# A minibinder against a DUF3194 domain-containing protein

The target, from a DUF3194 domain-containing protein of the TACK group: MPNVEEMLKKVQEATINYLMGLVQPKELIDACVSLSFEDGVLNVEVEVSLHETSLKKPTEIAKKVAQYALDLFDNIWREGLERGSLNKDGKKGQENSHNQPPEQ

The starting design, an 83-residue minibinder: SPEVYPLAASRERLPDGGTLYTILFLVIDDGRPRLLLVEIYRAPDNMTLRFRLGFSDVPDADPATRARVRAQRALIEAEEDDQ

Predicted starting complex, target first:
């Protein structure tokens, strides 16, 4: 199974960079992103505050950041599951020839 | 596009057993310097990470931070002349 702690760190670093690419420093007042993994699900909460002169909508930025984090986590998670089942196509899982004494 | 330079970083253990990473950046946008404070909280079980970004103005910073900004800007000017 994937190392969730390492995955969260990777997602966090990438999410910070993504957020900073969506806003100019002069328009960003504050942003807060929380990533938590519970019961096999990543929960993402994003809050963004922009200067009143910004033409961007804080809620749209927050949505983009949250979706980015979720998509990245899912990609890393899926890659980990595929490797755990034998580098993808389940070929190492072909210990199944050993795990199935009764030939079907 | 904005330029971003690290000025200081710290790591400390919190009373709840979690860890707080703090990183201070100098951000220059259109020649205007600002400070960006990034706080990264890691919960004790490592299953919750939270980061917060906050901007502030250089003149409002403590003297040591203002000195770091001045030193960093001098480095930038030297590198620009070299390029």
């Amino acid at each position: 199974m994937p190392n969730v702690e390492e995955m969260l760190k990777k997602v966090q670093e990438a999410t910070i960079n993504y957020l900073m690419g969506l806003v100019q420093p002069k328009e960003l007042i504050d942003a807060c992103v929380s990533l938590s993994f519970e019961d096999g699900v990543l929960n993402v909460e994003v809050e963004v505050s922009l200067h009143e002169t910004s033409l961007k909508k804080p809620t749209e930025i927050a949505k983009k950041v949250a979706q980015y984090a979720l998509d990245l986590f899912d990609n890393i998670w899926r890659e980990g599951l595929e490797r755990g089942s034998l580098n993808k196509d389940g070929k190492k899982g072909q210990e199944n020839s050993h795990n199935q004494p009764p030939e079907q | 596009s904005p330029e971003v330079y690290p000025l200081a970083a710290s790591r400390e253990r919190l009373p709840d057993g979690g860890t707080l990473y703090t990183i201070l950046f100098l951000v220059i946008d259109d020649g205007r310097p600002r400070l960006l404070l990034v706080e990264i909280y890691r919960a004790p079980d490592n299953m919750t990470l939270r980061f917060r970004l906050g901007f502030s103005d250089v003149p409002d910073a403590d003297p040591a931070t203002r000195a770091r900004v001045r030193a960093q800007r001098a480095l930038i000017e030297a590198e620009e002349d070299d390029q």

## The site

The binder's fourth strand pairs with a target strand, with backbone hydrogen bonds running from binder residues 47, 49, 51 and 53 to target Phe37, Leu35, Val33 and Ala31. The side chains of these binder residues face a helical stretch of the target that includes Val4, Leu8, Gln12, Ile16 and Leu19. At one end of the site, binder Arg42 forms a salt bridge with target Glu5. At the other, several binder residues gather around target Pro25.

Every structure and binding outcome here comes from computation, and none from measurement. Each step edits the reference, meaning the best design so far, and is compared with it. Edits carry forward only when they improve on the reference.

## The fourth strand and the loop before it

Step 1 changes binder leucine 49 to valine; the binder is now predicted to bind the target less readily. Leu49 reaches from the fourth strand to target Leu8, Lys9 and Gln12. Valine keeps Gln12 and the backbone bond to target Leu35, and also rests against that leucine, but gives up Leu8 and Lys9. Its shorter reach may be the cost in this setting.

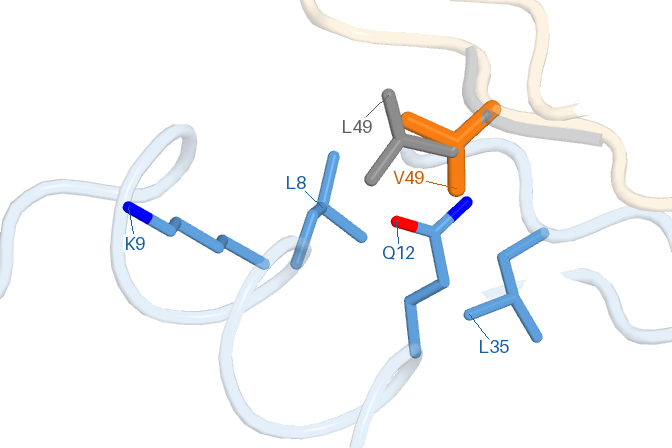
Leucine 49 to valine, with the old side chain in gray, the new one in orange, and target Leu8, Lys9, Gln12 and Leu35 in blue. Here and below, any dashes link polar atoms that lie close in one sampled model; the text follows the consensus of the predictions, so the two can differ.

In step 2, once binder methionine 47 is changed to alanine, the predicted interaction weakens sharply. Met47 sits in the loop before the fourth strand, lying against target Val4 while its backbone bonds to target Phe37. The variant has no reliable placement on the target. Lost hydrophobic contact may contribute, at least in the starting sequence.

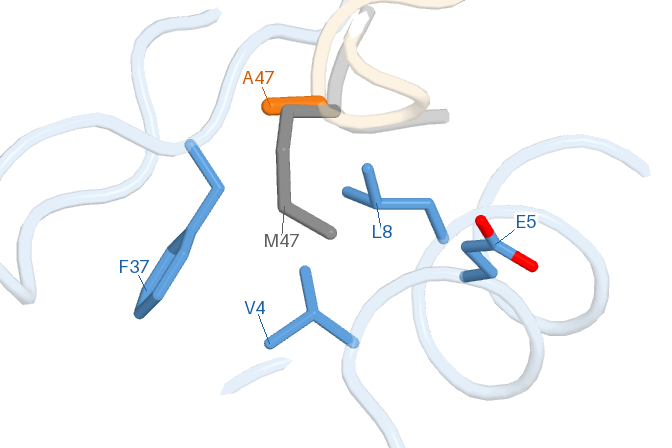
Methionine 47 to alanine, beside target Val4, Glu5, Leu8 and Phe37.

The interface after step 3, binder leucine 53 to lysine, is expected to be far less stable. Leu53 nestles against target Leu19 and Ala31, and with lysine no convincing complex emerges. A likely reason is the cost of burying a charge among nonpolar side chains.

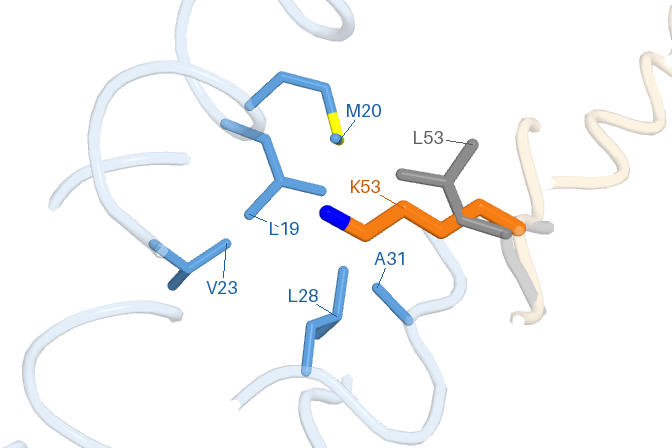
Leucine 53 to lysine, laid onto the reference pose near target Leu19, Met20, Val23, Leu28 and Ala31.

Step 4 takes binder leucine 53 to glycine, and the modelled binder engages the target much less readily. Again, no bound arrangement can be trusted. Glycine adds no charge, which suggests that the leucine's hydrophobic bulk matters in itself, though glycine's flexibility could also loosen the strand.

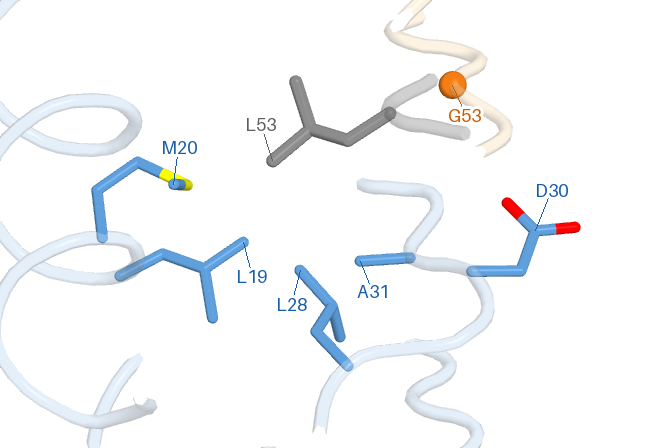
Leucine 53 to glycine, laid onto the reference pose near target Leu19, Met20, Leu28 and Ala31.

Once step 5 changes binder methionine 47 to isoleucine, the computed interaction weakens greatly. The binder's placement becomes uncertain, even though isoleucine is hydrophobic and similar in size. Its branch near the backbone may keep it from lying against target Val4 as flexible methionine does. The starting design remains the reference.

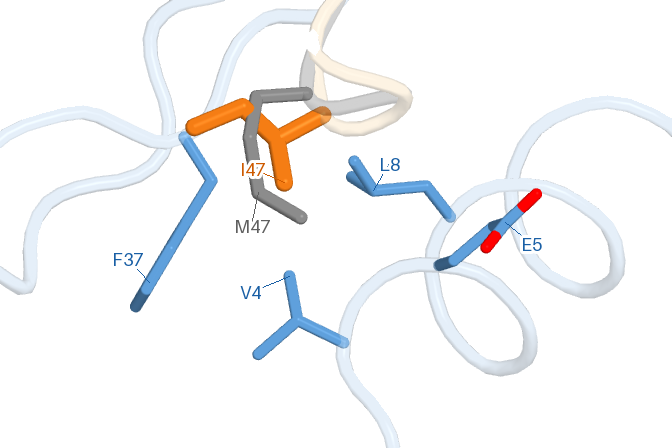
Methionine 47 to isoleucine, with target Val4, Glu5, Leu8 and Phe37.

The interface after step 6, binder asparagine 46 to glycine and phenylalanine 55 to methionine, is predicted to be more stable. In the loop, Gly46 gives up asparagine's hydrogen bond to target Glu5 and only grazes the target, while binder Met47 gains contact with Glu5. At the strand's far end, Met55 keeps target Pro25 and Leu28, loses Met20, and adds a backbone hydrogen bond to target Ile29. Longer strand pairing or a more relaxed loop could explain the gain, but the two edits are not separated. Both enter the reference.

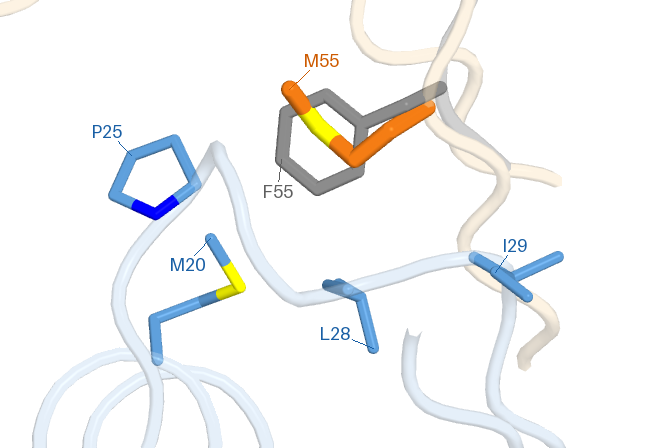
Phenylalanine 55 to methionine, among target Met20, Pro25, Leu28 and Ile29.

Step 7 combines binder methionine 47 to alanine with phenylalanine 51 to tyrosine; the binder is expected to bind about as before. Ala47 keeps its backbone bond to target Phe37 but loses Val4 and Glu5. In mid-strand, Tyr51 retains target Gln12, Ile16 and the backbone bond to Val33, while shedding phenylalanine's packing with Thr15, Leu19 and Val33. Binder Leu53 also loses target Met20.

Binder Arg42 no longer sits close to the like charge of target Lys9, which might offset these losses. Still, the contacts do not settle why Ala47 is tolerated here and so costly in step 2. Neither edit is kept.

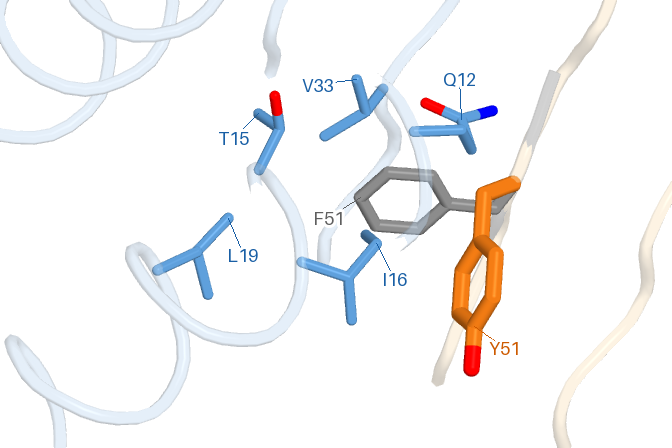
Phenylalanine 51 to tyrosine, facing target Gln12, Thr15, Ile16, Leu19 and Val33.

## The fourth strand near target Asp30

In step 8, once binder arginine 52 is changed to valine, the modelled interaction weakens severely. In the reference, Arg52 forms a salt bridge with target Asp30, and the variant finds no dependable fit. Valine generally suits strands, so losing the long, positively charged side chain is the likelier cause.

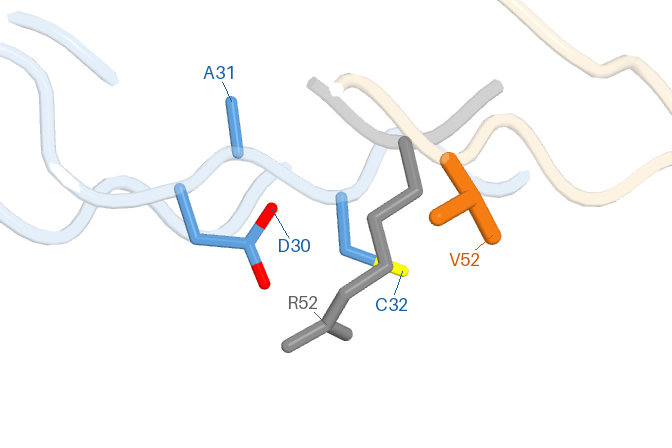
Arginine 52 to valine, opposite target Asp30, Ala31 and Cys32.

The interface after step 9, binder leucine 53 to glutamine and glycine 54 to glutamine, is computed to be much less stable. Leu53 lies against target Leu19 and Met20 in the reference, while Gly54 only brushes target Ile29 and Asp30. The variant cannot be placed with confidence. A polar residue at 53 would fit the losses in steps 3 and 4, though Gln54 may contribute too.

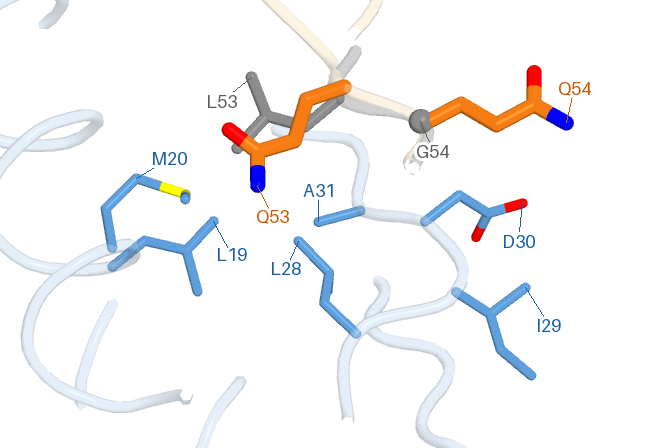
Leucine 53 and glycine 54 to glutamine, laid onto the reference pose by target Leu19, Met20, Ile29 and Asp30.

Step 10 changes binder leucine 53 to methionine and methionine 55 to serine; predicted binding stays about the same. Met53 keeps target Leu19 and Met20 and adds Leu28 and Ala31. Ser55 trades packing against target Pro25 and Leu28 for a hydrogen bond to the Leu28 backbone. Both positions keep their strand pairing, while binder Phe51 loses target Thr15. Broader hydrophobic contact at 53 may compensate for the smaller residue at 55. The reference is unchanged.

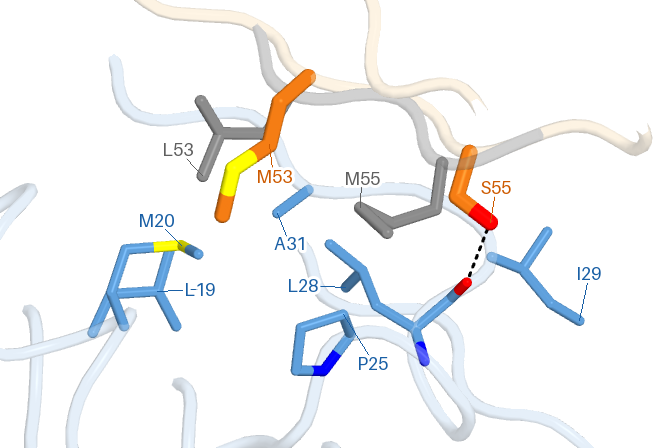
Leucine 53 to methionine and methionine 55 to serine, with target Leu19, Met20, Pro25, Leu28, Ile29 and Ala31.

Once step 11 changes binder glycine 54 to valine, the predicted interaction strengthens. Like glycine, valine makes only glancing contact with target Ile29 and Asp30, so contacts do not explain the gain. Valine favors an extended backbone and may hold the strand in its pairing shape. Val54 joins the reference.

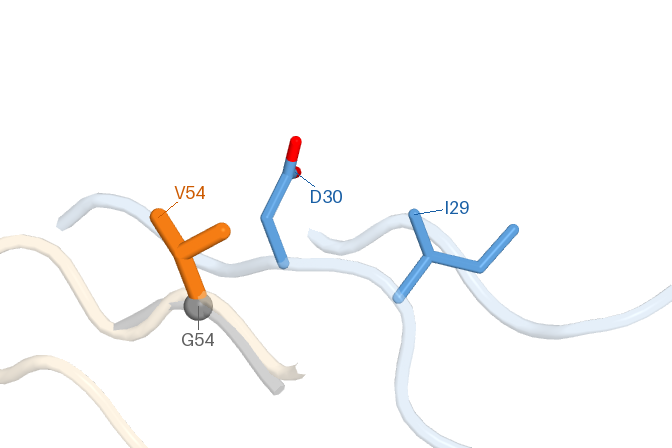
Glycine 54 to valine, next to target Ile29 and Asp30.

The interface after step 12, binder methionine 55 to tyrosine, is expected to be far less stable. Met55 fits against target Pro25 and Leu28 and pairs with Ile29, whereas the variant yields no credible complex. The starting design accommodates phenylalanine here, so an aromatic ring alone is an incomplete explanation. The added hydroxyl may fit poorly, or the edited strand may leave less room for a rigid ring.

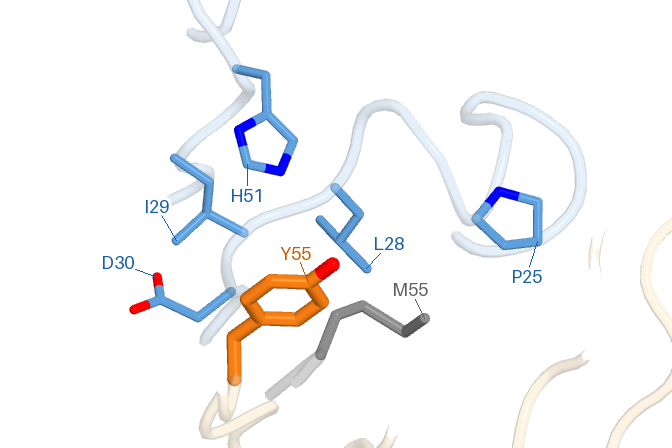
Methionine 55 to tyrosine, laid onto the reference pose near target Pro25, Leu28, Ile29, Asp30 and His51.

## The face toward target Gln12 and Ile16

Step 13 pairs binder methionine 47 to alanine with phenylalanine 51 to proline; the binder is now predicted to bind much less readily. In the reference, Met47 touches target Val4 and Phe37, and Phe51 covers the target helix from Gln12 to Leu19 while pairing with Val33. The variant has no well-defined bound position. Proline lacks the amide hydrogen used in strand pairing, making it a natural suspect, but Ala47 is costly by itself in step 2 and cannot be excluded.

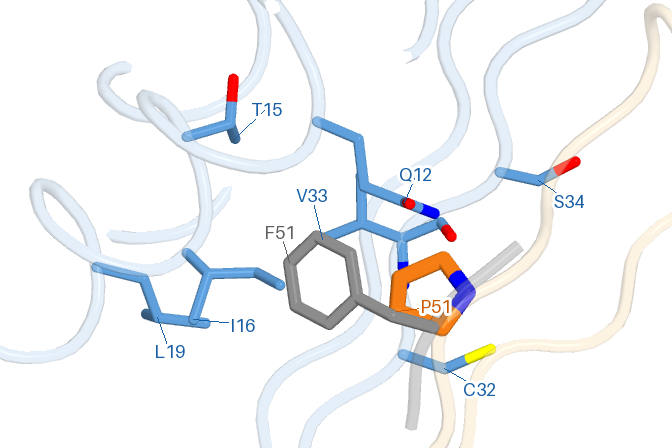
Phenylalanine 51 to proline, laid onto the reference pose by target Gln12, Thr15, Ile16, Leu19 and Val33.

In step 14, once binder leucine 49 is changed to valine, the computed interaction strengthens. Val49 loses target Lys9 but holds Leu8, Gln12 and the backbone bond to Leu35. Target Gln12 also gains packing from binder Ile40 and a hydrogen bond from binder Arg42, perhaps because the smaller side chain lets them approach. The same edit is unfavorable in step 1, before Gly46, Val54 and Met55 are present, so its effect appears to depend on the surrounding sequence. Val49 is carried forward.

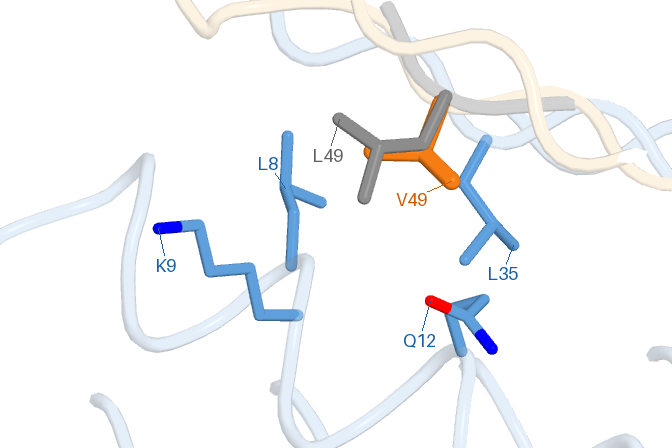
Leucine 49 to valine, beside target Leu8, Lys9, Gln12 and Leu35.

The interface after step 15, binder phenylalanine 51 to alanine and glutamine 72 to methionine, is modelled as more stable. Ala51 keeps target Ile16 and the backbone bond to Val33, but loses the ring's packing with Gln12, Thr15 and Val33. Position 72, in the binder's helix, makes no consistent target contact before or after.

Elsewhere, binder Arg34 settles against target Pro25 and Lys26, binder Thr48 swaps its hydrogen bond to target Ser36 for packing, and the Gln12 contacts gained in step 14 disappear. These shifts suggest a small reseating of the binder, but they do not clearly explain the gain or assign it to either edit. Both enter the reference.

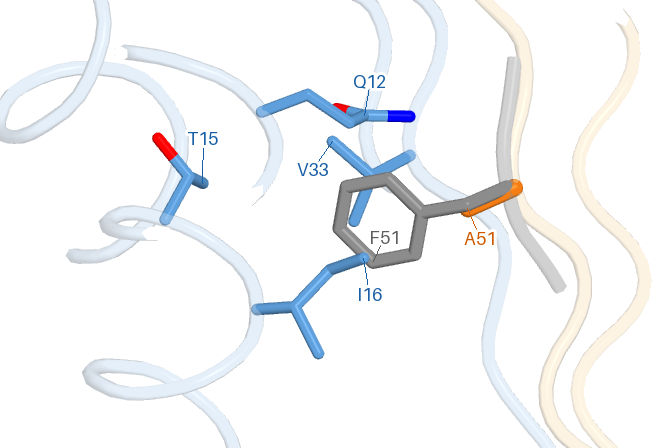
Phenylalanine 51 to alanine, facing target Gln12, Thr15, Ile16 and Val33.

## From target Pro25 to Cys32

Step 16 changes binder arginine 34 to aspartate; the binder is now expected to bind far less readily. Arg34 extends from the third strand to target Pro25 and Lys26, and with aspartate the complex is no longer reliably defined. A negative charge might seem suited to Lys26, but aspartate is probably too short to replace arginine's packing.

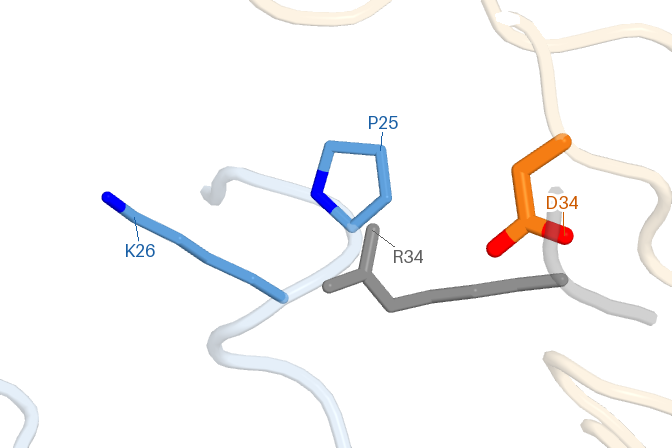
Arginine 34 to aspartate, laid onto the reference pose beside target Pro25 and Lys26.

Once step 17 changes binder aspartate 29 to valine, the predicted interaction weakens. On the second strand, Val29 keeps aspartate's contact with target Pro25 and adds Lys26. However, binder Arg34 loses its packing against both and instead hydrogen-bonds to the Pro25 backbone. Asp29 may help position that arginine or complement the charge of Lys26, and it stays in the reference.

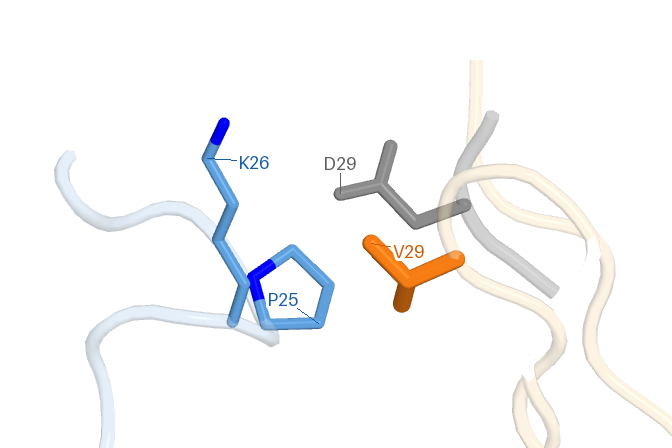
Aspartate 29 to valine, with target Pro25 and Lys26.

The interface after step 18, binder arginine 52 to alanine and valine 54 to leucine, is computed to be much less stable. In this reference Arg52 rests against target Cys32, and Val54 skims target Ile29 and Asp30. No trustworthy arrangement emerges for the variant. The loss of arginine echoes step 8, but leucine also favors strands less than valine does, so either edit may contribute. Neither is kept.

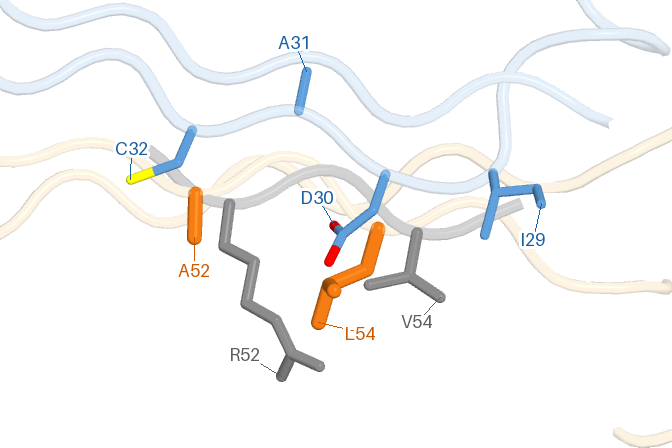
Arginine 52 to alanine and valine 54 to leucine, opposite target Ile29, Asp30, Ala31 and Cys32.

## The whole interface

The best design is the reference established in step 15: SPEVYPLAASRERLPDGGTLYTILFLVIDDGRPRLLLVEIYRAPDGMTVRARLVMSDVPDADPATRARVRAMRALIEAEEDDQ

It carries Gly46, Val49, Ala51, Val54, Met55 and Met72. Its interface is confidently modelled, and it is predicted to bind far better than the starting design.

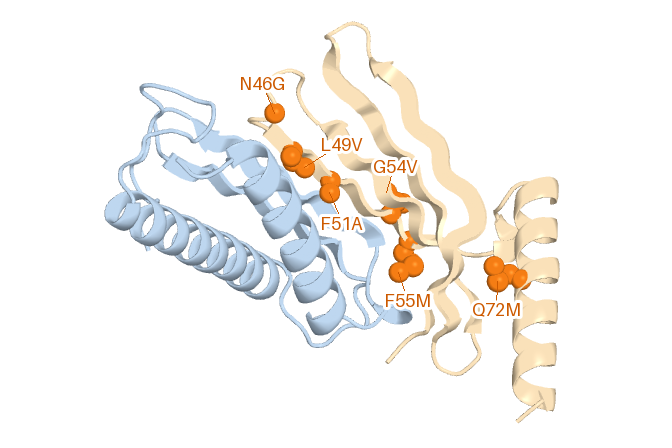
The final complex, with the target in pale blue, the binder in pale orange, and side chains that differ from the start as orange spheres.

The predictions favor a binder whose backbone pairs with the target from Ile29 to Phe37, through binder positions 47, 49, 51, 53 and 55. Position 53 calls for a sizeable hydrophobic side chain near target Met20, with leucine retained and methionine tolerated alongside Ser55. Methionine is the best-supported choice at 47 and 55, and strand-favoring valine at 54. Smaller residues can serve at 49 and 51, although Val49 helps only in the later background and Ala51 is seen only together with Met72. Around this core, the predictions favor keeping binder Arg52 across from target Asp30 and Cys32, and binder Arg34 and Asp29 by target Pro25.

They disfavor lysine or glycine at 53, isoleucine at 47, tyrosine at 55, aspartate at 34, and valine at 29 or 52. Alanine at 47 is risky, being tolerated in only one combination. Proline at 51 and glutamine at 53 also look best avoided, though that evidence comes from paired edits.